A minibinder for a STAS/SEC14 domain-containing protein

A methionine on a helix, with an aspartate beside it and a loop tyrosine nearby, marks the site considered here on a STAS/SEC14 domain-containing protein from Gammaproteobacteria. A 76-residue minibinder faces this site with two helices. All structures and binding effects below come from evaluating computer-built interfaces, and none has been measured.

Target sequence: MQHSAHGSYIIEQQSNILLVDVQEPFNDVTAENYHQDIKQLIEKMTGEPWGSLITFRGSSVFTPDAEQQLRETTQYRQEKGMIAIAVVILNSAYADMQQMQLQRIYHDCQIEFHVFSDSEIAADWLNDFIEQANSLKNKQRKA

Starting binder sequence: GPAVLEVLKKYVSDELWNILKRYLKTNPLFDYEINEDKDIVKAFVSPKVDLEDEDIRQEVIAYTYFFTVDAALEQQ

Backbone model:
């Protein structure tokens, strides 16, 4: 019998941004549910550039299993057109350690990412980055 | 195992080492030993931690992973 679910998430789509709010580290049960739920939303955004705004709440760093799940979902998102990730870390006593771990993971995935202290600033950055990508894509199509 | 800090010190910058020492002093999941100069010379998972609590056990796994992987890879 498997472990019960641990950790929680809220996922929303707003325009070309996937909003992810995560509380506590995921165990394997929660990570599987998260992966399945995200696929449905991502299919609605495929074909145009989009980005993720991910809020991590709490002080926890990633276990090896949780890291592997994050790498897999990040790769899947990139394959479906994700061009950038904005990260916000809230309510944490160890945010510098968490940022260090996330920087390693996202750098290994070769994805444009930045960590912010404020979700409004993170969203503004993502929208600007996506608009630049759309502008370049439209120029290439006209040429 | 019992020698996590000994491994980390050999493979991390002085700056990162000072950060890790600060977190060891504030993280109740780990015990540590100091020498006469008050330097941390050994760290390990605290035997007082109740690993029957799944949340605590996962937290111990995550921090142990960070101390052994993320700190070592920073040196590259």
């Amino acid at each position: 019998m498997q472990h019960s679910a641990h950790g929680s998430y809220i996922i929303e789509q707003q325009s070309n941004i996937l909003l992810v709010d995560v509380q506590e580290p995921f165990n394997d049960v929660t990570a599987e549910n998260y992966h399945q739920d995200i696929k449905q939303l991502i299919e609605k955004m495929t074909g145009e550039p989009w980005g993720s705004l991910i809020t991590f709440r709490g002080s926890s760093v990633f276990t090896p299993d949780a890291e592997q799940q994050l790498r897999e979902t990040t790769q899947y998102r990139q394959e479906k057109g994700m061009i950038a990730i904005a990260v916000v870390i809230l309510n944490s006593a160890y945010a510098d350690m968490q940022q260090m771990q996330l920087q390693r993971i996202y750098h290994d995935c070769q994805i444009e990412f930045h960590v912010f202290s404020d979700s409004e600033i993170a969203a503004d950055w993502l929208n600007d980055f996506i608009e630049q990508a759309n502008s370049l894509k439209n120029k290439q199509r006209k040429a | 195992g019992p020698a996590v800090l000994e491994v980390l010190k050999k493979y991390v910058s002085d700056e990162l080492w000072n950060i890790l020492k600060r977190y060891l002093k504030t993280n109740p999941l780990f015990d540590y030993e100091i020498n006469e100069d008050k330097d941390i010379v050994k760290a390990f998972v605290s035997p007082k931690v109740d690993l029957e609590d799944e949340d605590i056990r996962q937290e111990v796994i995550a921090y142990t992973y960070f101390f052994t992987v993320d700190a070592a890879l920073e040196q590259q």

Each mutant is made from the best design so far and compared with it. Every mutation is in the binder.

Q: True or false: Y65M is predicted to strengthen binding to the target.

A: False; predicted binding gets much weaker. Tyr65, on the binder's second helix, lies against the target's Thr63, Pro64 and Glu67 and hydrogen bonds to that glutamate. With methionine there, no reliable bound arrangement emerges. Methionine has neither a flat ring nor a hydroxyl, and either loss could matter.

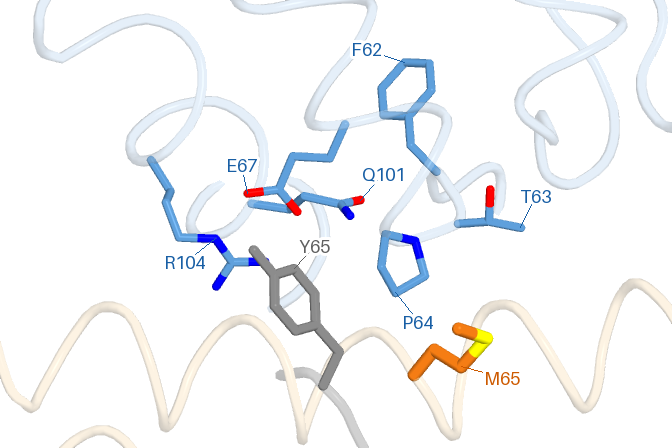
Y65M near target Thr63, Pro64 and Glu67, with the old side chain gray, the new one orange and target residues blue. The close-ups each come from a single predicted structure, whose polar contacts are dashed; the text follows the consensus of the predictions, so the two can differ.

Q: Explain what A62Q does to the modelled binding.

A: It greatly impairs modelled binding. Ala62, on the binder's second helix, rests its methyl group against Val61 and Thr63 of a target loop. The mutant cannot be placed on the target with confidence, probably because the longer, polar glutamine does not fit where the two backbones come close.

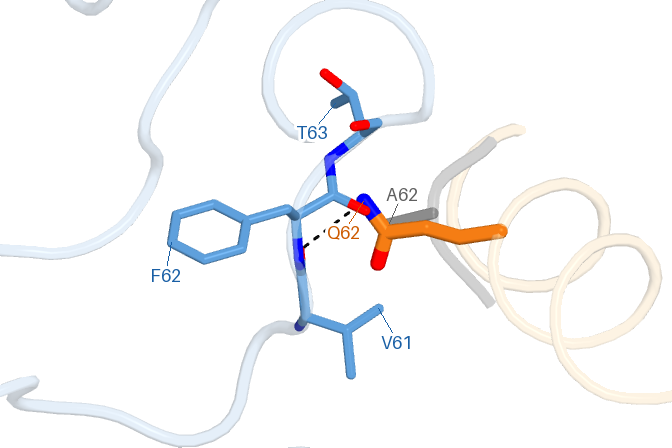
A62Q beside target Val61, Phe62 and Thr63.

Q: Is the Y23F mutant worth pursuing for binding?

A: Yes, it is predicted to bind far better. Tyr23, on the binder's first helix, sits against the target's Tyr94 and Met97 and hydrogen bonds to its Asp96. Phenylalanine gives up that bond but keeps the packing. Elsewhere, binder Asn27 gains a hydrogen bond to target Tyr94, and binder Phe67 meets target Met97. The hydroxyl may have cost more to bury than its bond repaid, or its removal may let the helices settle more snugly. Y23F is carried forward.

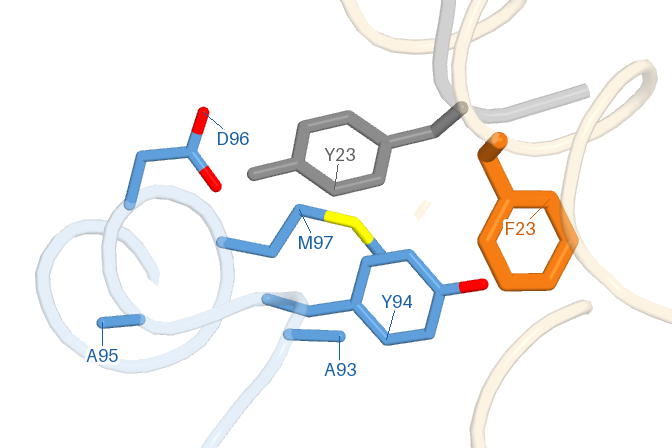
Y23F with target Tyr94, Asp96 and Met97.

Q: Is the target expected to be bound less tightly after A62L?

A: Yes, much less tightly, by prediction. Binder Ala62 fits against target Val61 and Thr63, whereas the leucine mutant finds no convincing position. Leucine is nonpolar, so its resemblance to glutamine in outcome suggests that size is the difficulty.

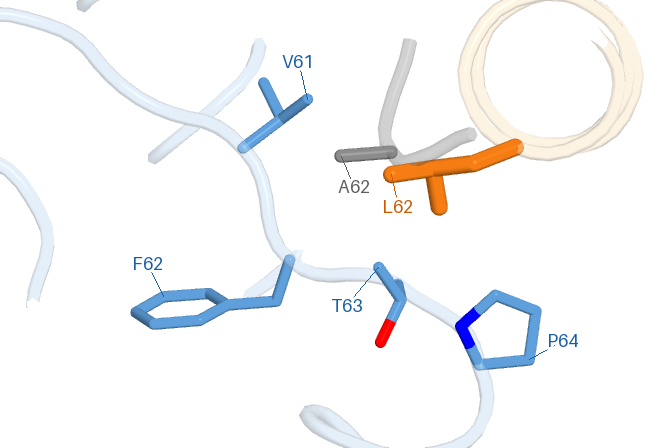
A62L beside the target loop from Val61 to Pro64.

Q: Classify the A62M mutant as affinity-enhancing, affinity-reducing or neutral in the computation.

A: Strongly affinity-reducing, as computed. The alanine's close fit with target Val61 and Thr63 gives way to an uncertain complex. Methionine is unbranched and can bend around obstacles, yet even it appears to need more room than this spot offers.

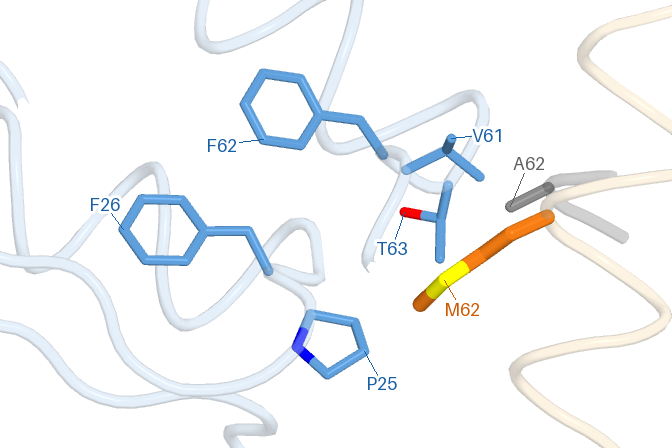
A62M with target Pro25, Phe26, Val61, Phe62 and Thr63.

Q: True or false: F66K strengthens predicted binding to the target.

A: False; binding is predicted to be far weaker. Phe66, on the binder's second helix, nestles among Met97, Met100 and Gln101 of a target helix. The lysine mutant has no dependable binding mode. Methionines make good partners for an aromatic ring, and burying a charge among them is likely to be costly.

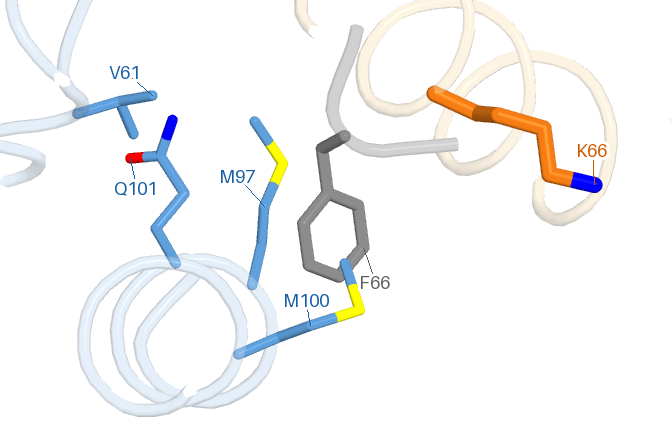
F66K among target Val61, Met97, Met100 and Gln101.

Q: Explain what I19N does to the computed binding.

A: It severely impairs computed binding. Ile19, on the binder's first helix, presses on target Met97, while asparagine only grazes that residue and the adjacent Asp96. Both the packing of binder Phe23 on target Met97 and that of binder Ala62 on target Val61 disappear, as does the hydrogen bond from binder Asn27 to target Tyr94. Binder Glu15 also ends up near the like-charged target Asp96. New contacts from binder Leu16 and Gln58, to target Met97 and His6 respectively, do not compensate. The nonpolar isoleucine seems to help seat the whole interface.

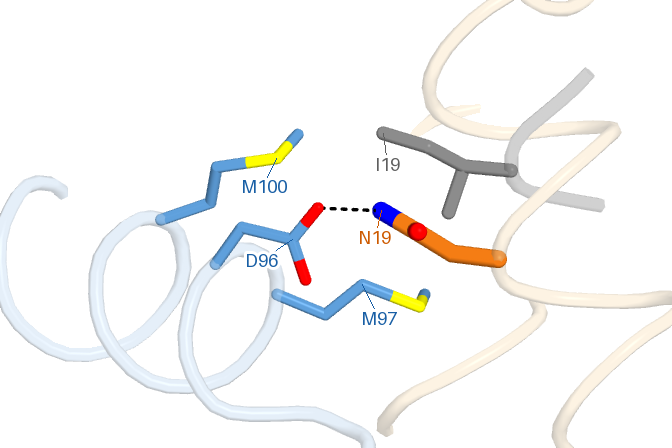
I19N facing target Asp96, Met97 and Met100.

Q: Is the T26Y mutant worth pursuing for binding?

A: No, it is expected to bind much worse. Thr26, on the binder's first helix, hydrogen bonds to target Tyr94, and the mutant yields no trustworthy complex. Tyrosine also has a hydroxyl, but carries it much farther out on a bulky ring, which probably crowds its partner.

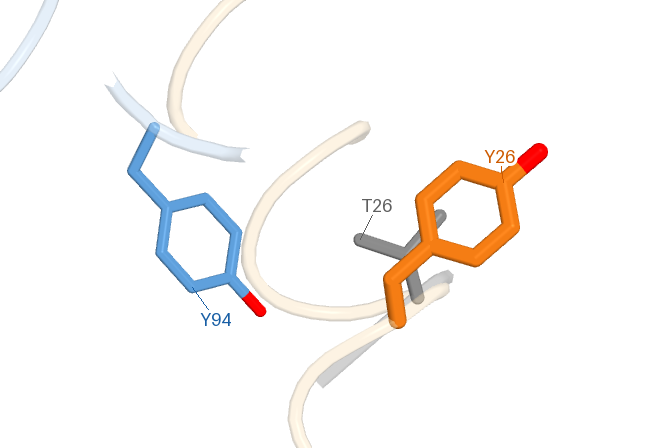
T26Y next to target Tyr94.

Q: Will the target be bound less tightly in the model after D55T?

A: No, about equally tightly in the model. Asp55, on the binder's second helix, lies against target His6 and hydrogen bonds to it. Threonine loses both interactions and merely brushes target Pro25. The histidine contact therefore seems to add little, perhaps because water can satisfy the same groups. Asp55 stays.

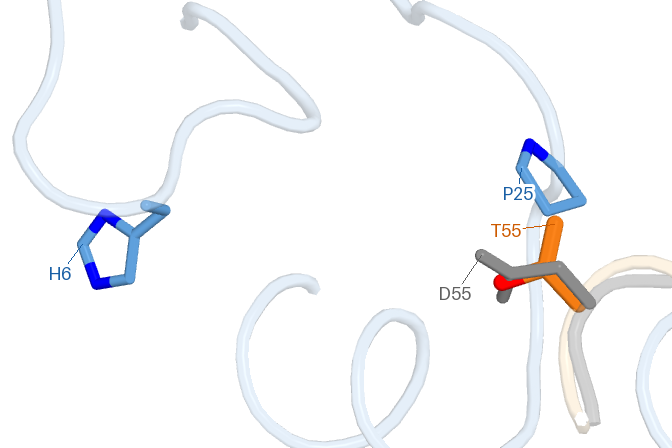
D55T with target His6 and Pro25.

Q: Classify the predicted effect of D70Q as affinity-enhancing, affinity-reducing or neutral.

A: Affinity-enhancing, by prediction. Asp70, on the binder's second helix, has only a glancing contact with target Arg104, despite their opposite charges. Glutamine settles against target Met100. Being longer and uncharged, it plausibly reaches this nonpolar surface and tolerates it better. D70Q joins Y23F in the best design so far.

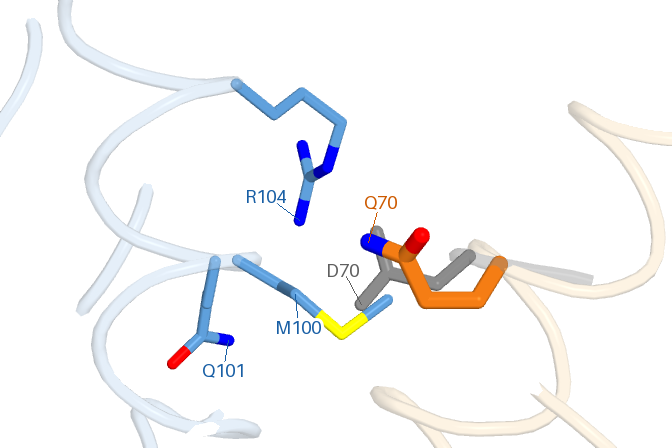
D70Q near target Met100, Gln101 and Arg104.

Q: True or false: Q58E is expected to strengthen binding to the target.

A: False; expected binding is essentially unchanged. Gln58, on the binder's second helix, just skims target Thr63, and glutamate does the same. A side chain so loosely engaged can probably keep its new charge in water. The mutation is not kept.

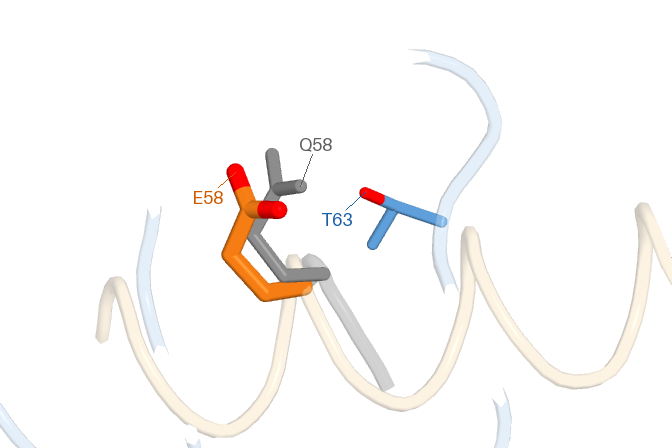
Q58E beside target Thr63.

Q: Explain what V69I does to the predicted binding.

A: It leaves predicted binding about the same. Val69, on the binder's second helix, leans on target Arg104, and so does isoleucine. Both are branched, nonpolar residues suited to the hydrocarbon stem of an arginine, and the extra carbon finds no new partner. Val69 stays.

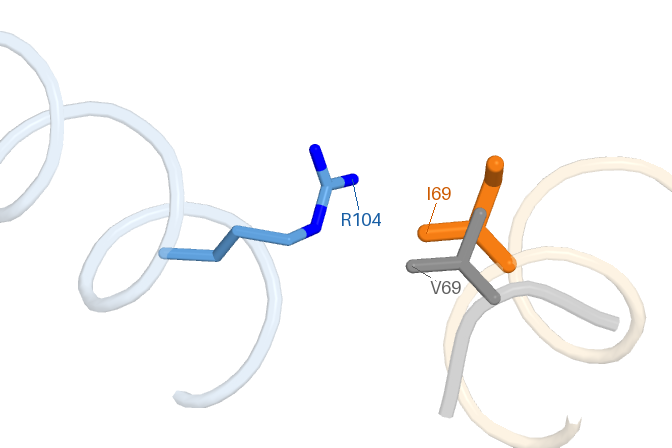
V69I next to target Arg104.

Q: Is the F66V mutant worth pursuing for binding?

A: No, it is computed to bind worse. Valine keeps the phenylalanine's contact with target Gln101 and adds one with target Val61, but loses the target's Met97 and Met100. Binder Leu16 now touches target Met100, and binder Asn27 gains a backbone hydrogen bond with target Tyr94, without making up the difference. The setback is milder than with lysine, suggesting that nonpolar character helps here but that covering the methionines takes a larger side chain.

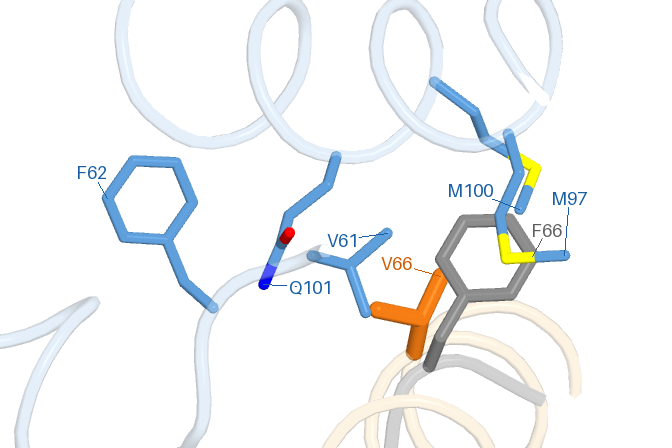
F66V among target Val61, Met97, Met100 and Gln101.

Q: Is the target predicted to be bound less tightly after E59I?

A: Yes, the prediction is far less tightly. Glu59, on the binder's second helix, hardly reaches target Ser60, yet the isoleucine mutant cannot be positioned reliably. That faint contact does not explain so large a loss.

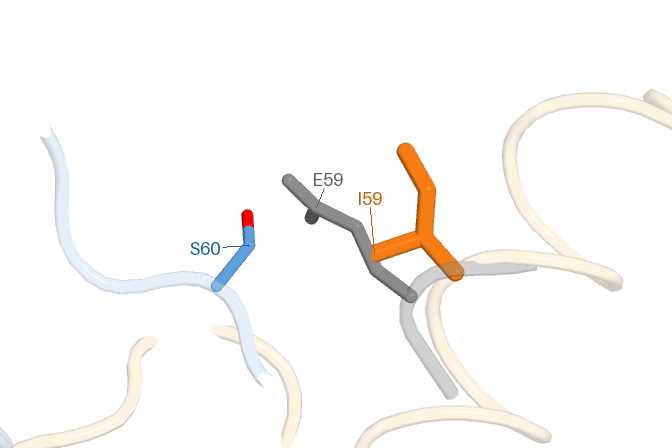
E59I near target Ser60, with the mutant laid onto the earlier design's pose.

Q: Classify A62L, made in the design that now includes D70Q, as affinity-enhancing, affinity-reducing or neutral in the model.

A: Strongly affinity-reducing in the model. As before, alanine tucks against target Val61 and Thr63, and leucine leaves the bound arrangement in doubt. The gain at binder position 70 apparently does nothing to relieve crowding two helical turns away.

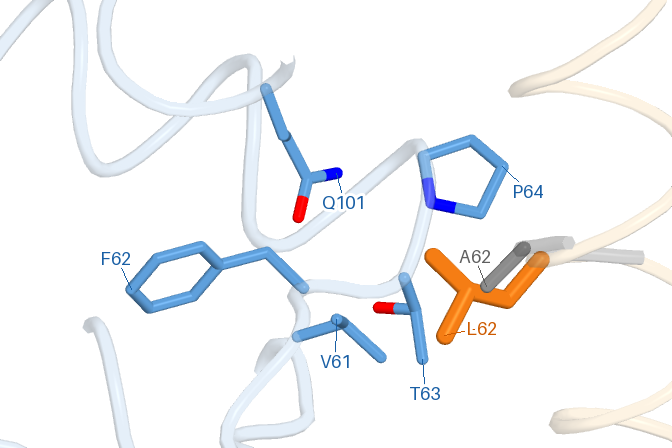
A62L with target Val61, Phe62, Thr63, Pro64 and Gln101.

Q: True or false: Y63F strengthens computed binding to the target.

A: False; computed binding hardly changes. Tyr63, on the binder's second helix, contacts the target's Val61, Tyr94 and Met97 and hydrogen bonds to the backbone of its Ser59. Phenylalanine keeps the packing without the bond, so the ring seems to supply what this position contributes. Tyr63 is retained.

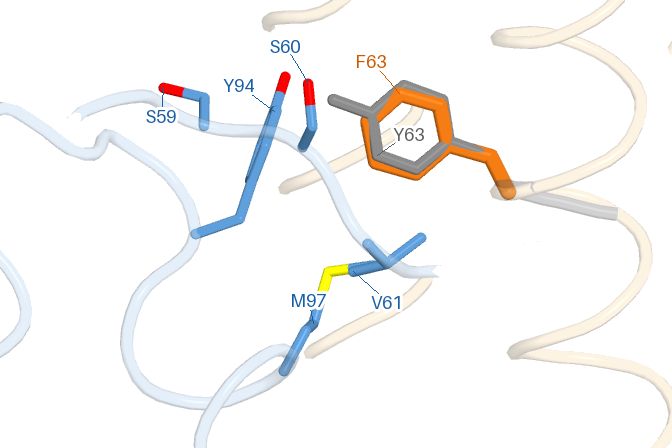
Y63F with target Ser59, Val61, Tyr94 and Met97.

The best design overall carries Y23F and D70Q. It is predicted to bind far better than the starting design, and its interface is modelled with confidence.

Final binder sequence: GPAVLEVLKKYVSDELWNILKRFLKTNPLFDYEINEDKDIVKAFVSPKVDLEDEDIRQEVIAYTYFFTVQAALEQQ

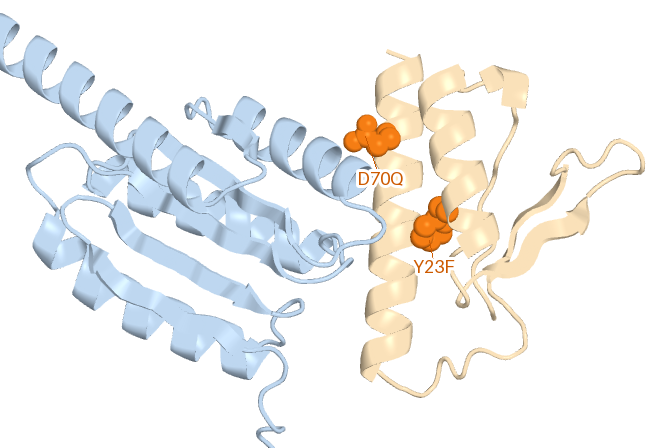
The whole final complex, with the target pale blue, the binder pale orange and the side chains changed by Y23F and D70Q as orange spheres.

The predictions favor a binder that covers the target's Met97 and Met100 with mostly nonpolar side chains. Binder Ile19, Phe23, Tyr63, Phe66 and Phe67 form this cover. Position 19 prefers isoleucine to asparagine, position 23 a ring without a hydroxyl, and position 66 a large aromatic residue, while position 63 accepts tyrosine or phenylalanine. At position 70, neutral glutamine is favored over aspartate.

Around that patch, the predictions favor a tiny alanine at binder position 62 against the target loop, tyrosine at 65 beside target Pro64 and Glu67, and compact threonine at 26 bonding to target Tyr94. Binder Glu59 is best kept, for unclear reasons. Binder Arg22 forms a salt bridge with target Asp96 and binder Leu73 rests on target Arg104, though no mutant tests either. Binder positions 55, 58 and 69 tolerate the modest mutations tried. The changes to avoid are added bulk at 62 or 26, a polar residue at 19, a charge at 66, and loss of the ring at 65 or 66.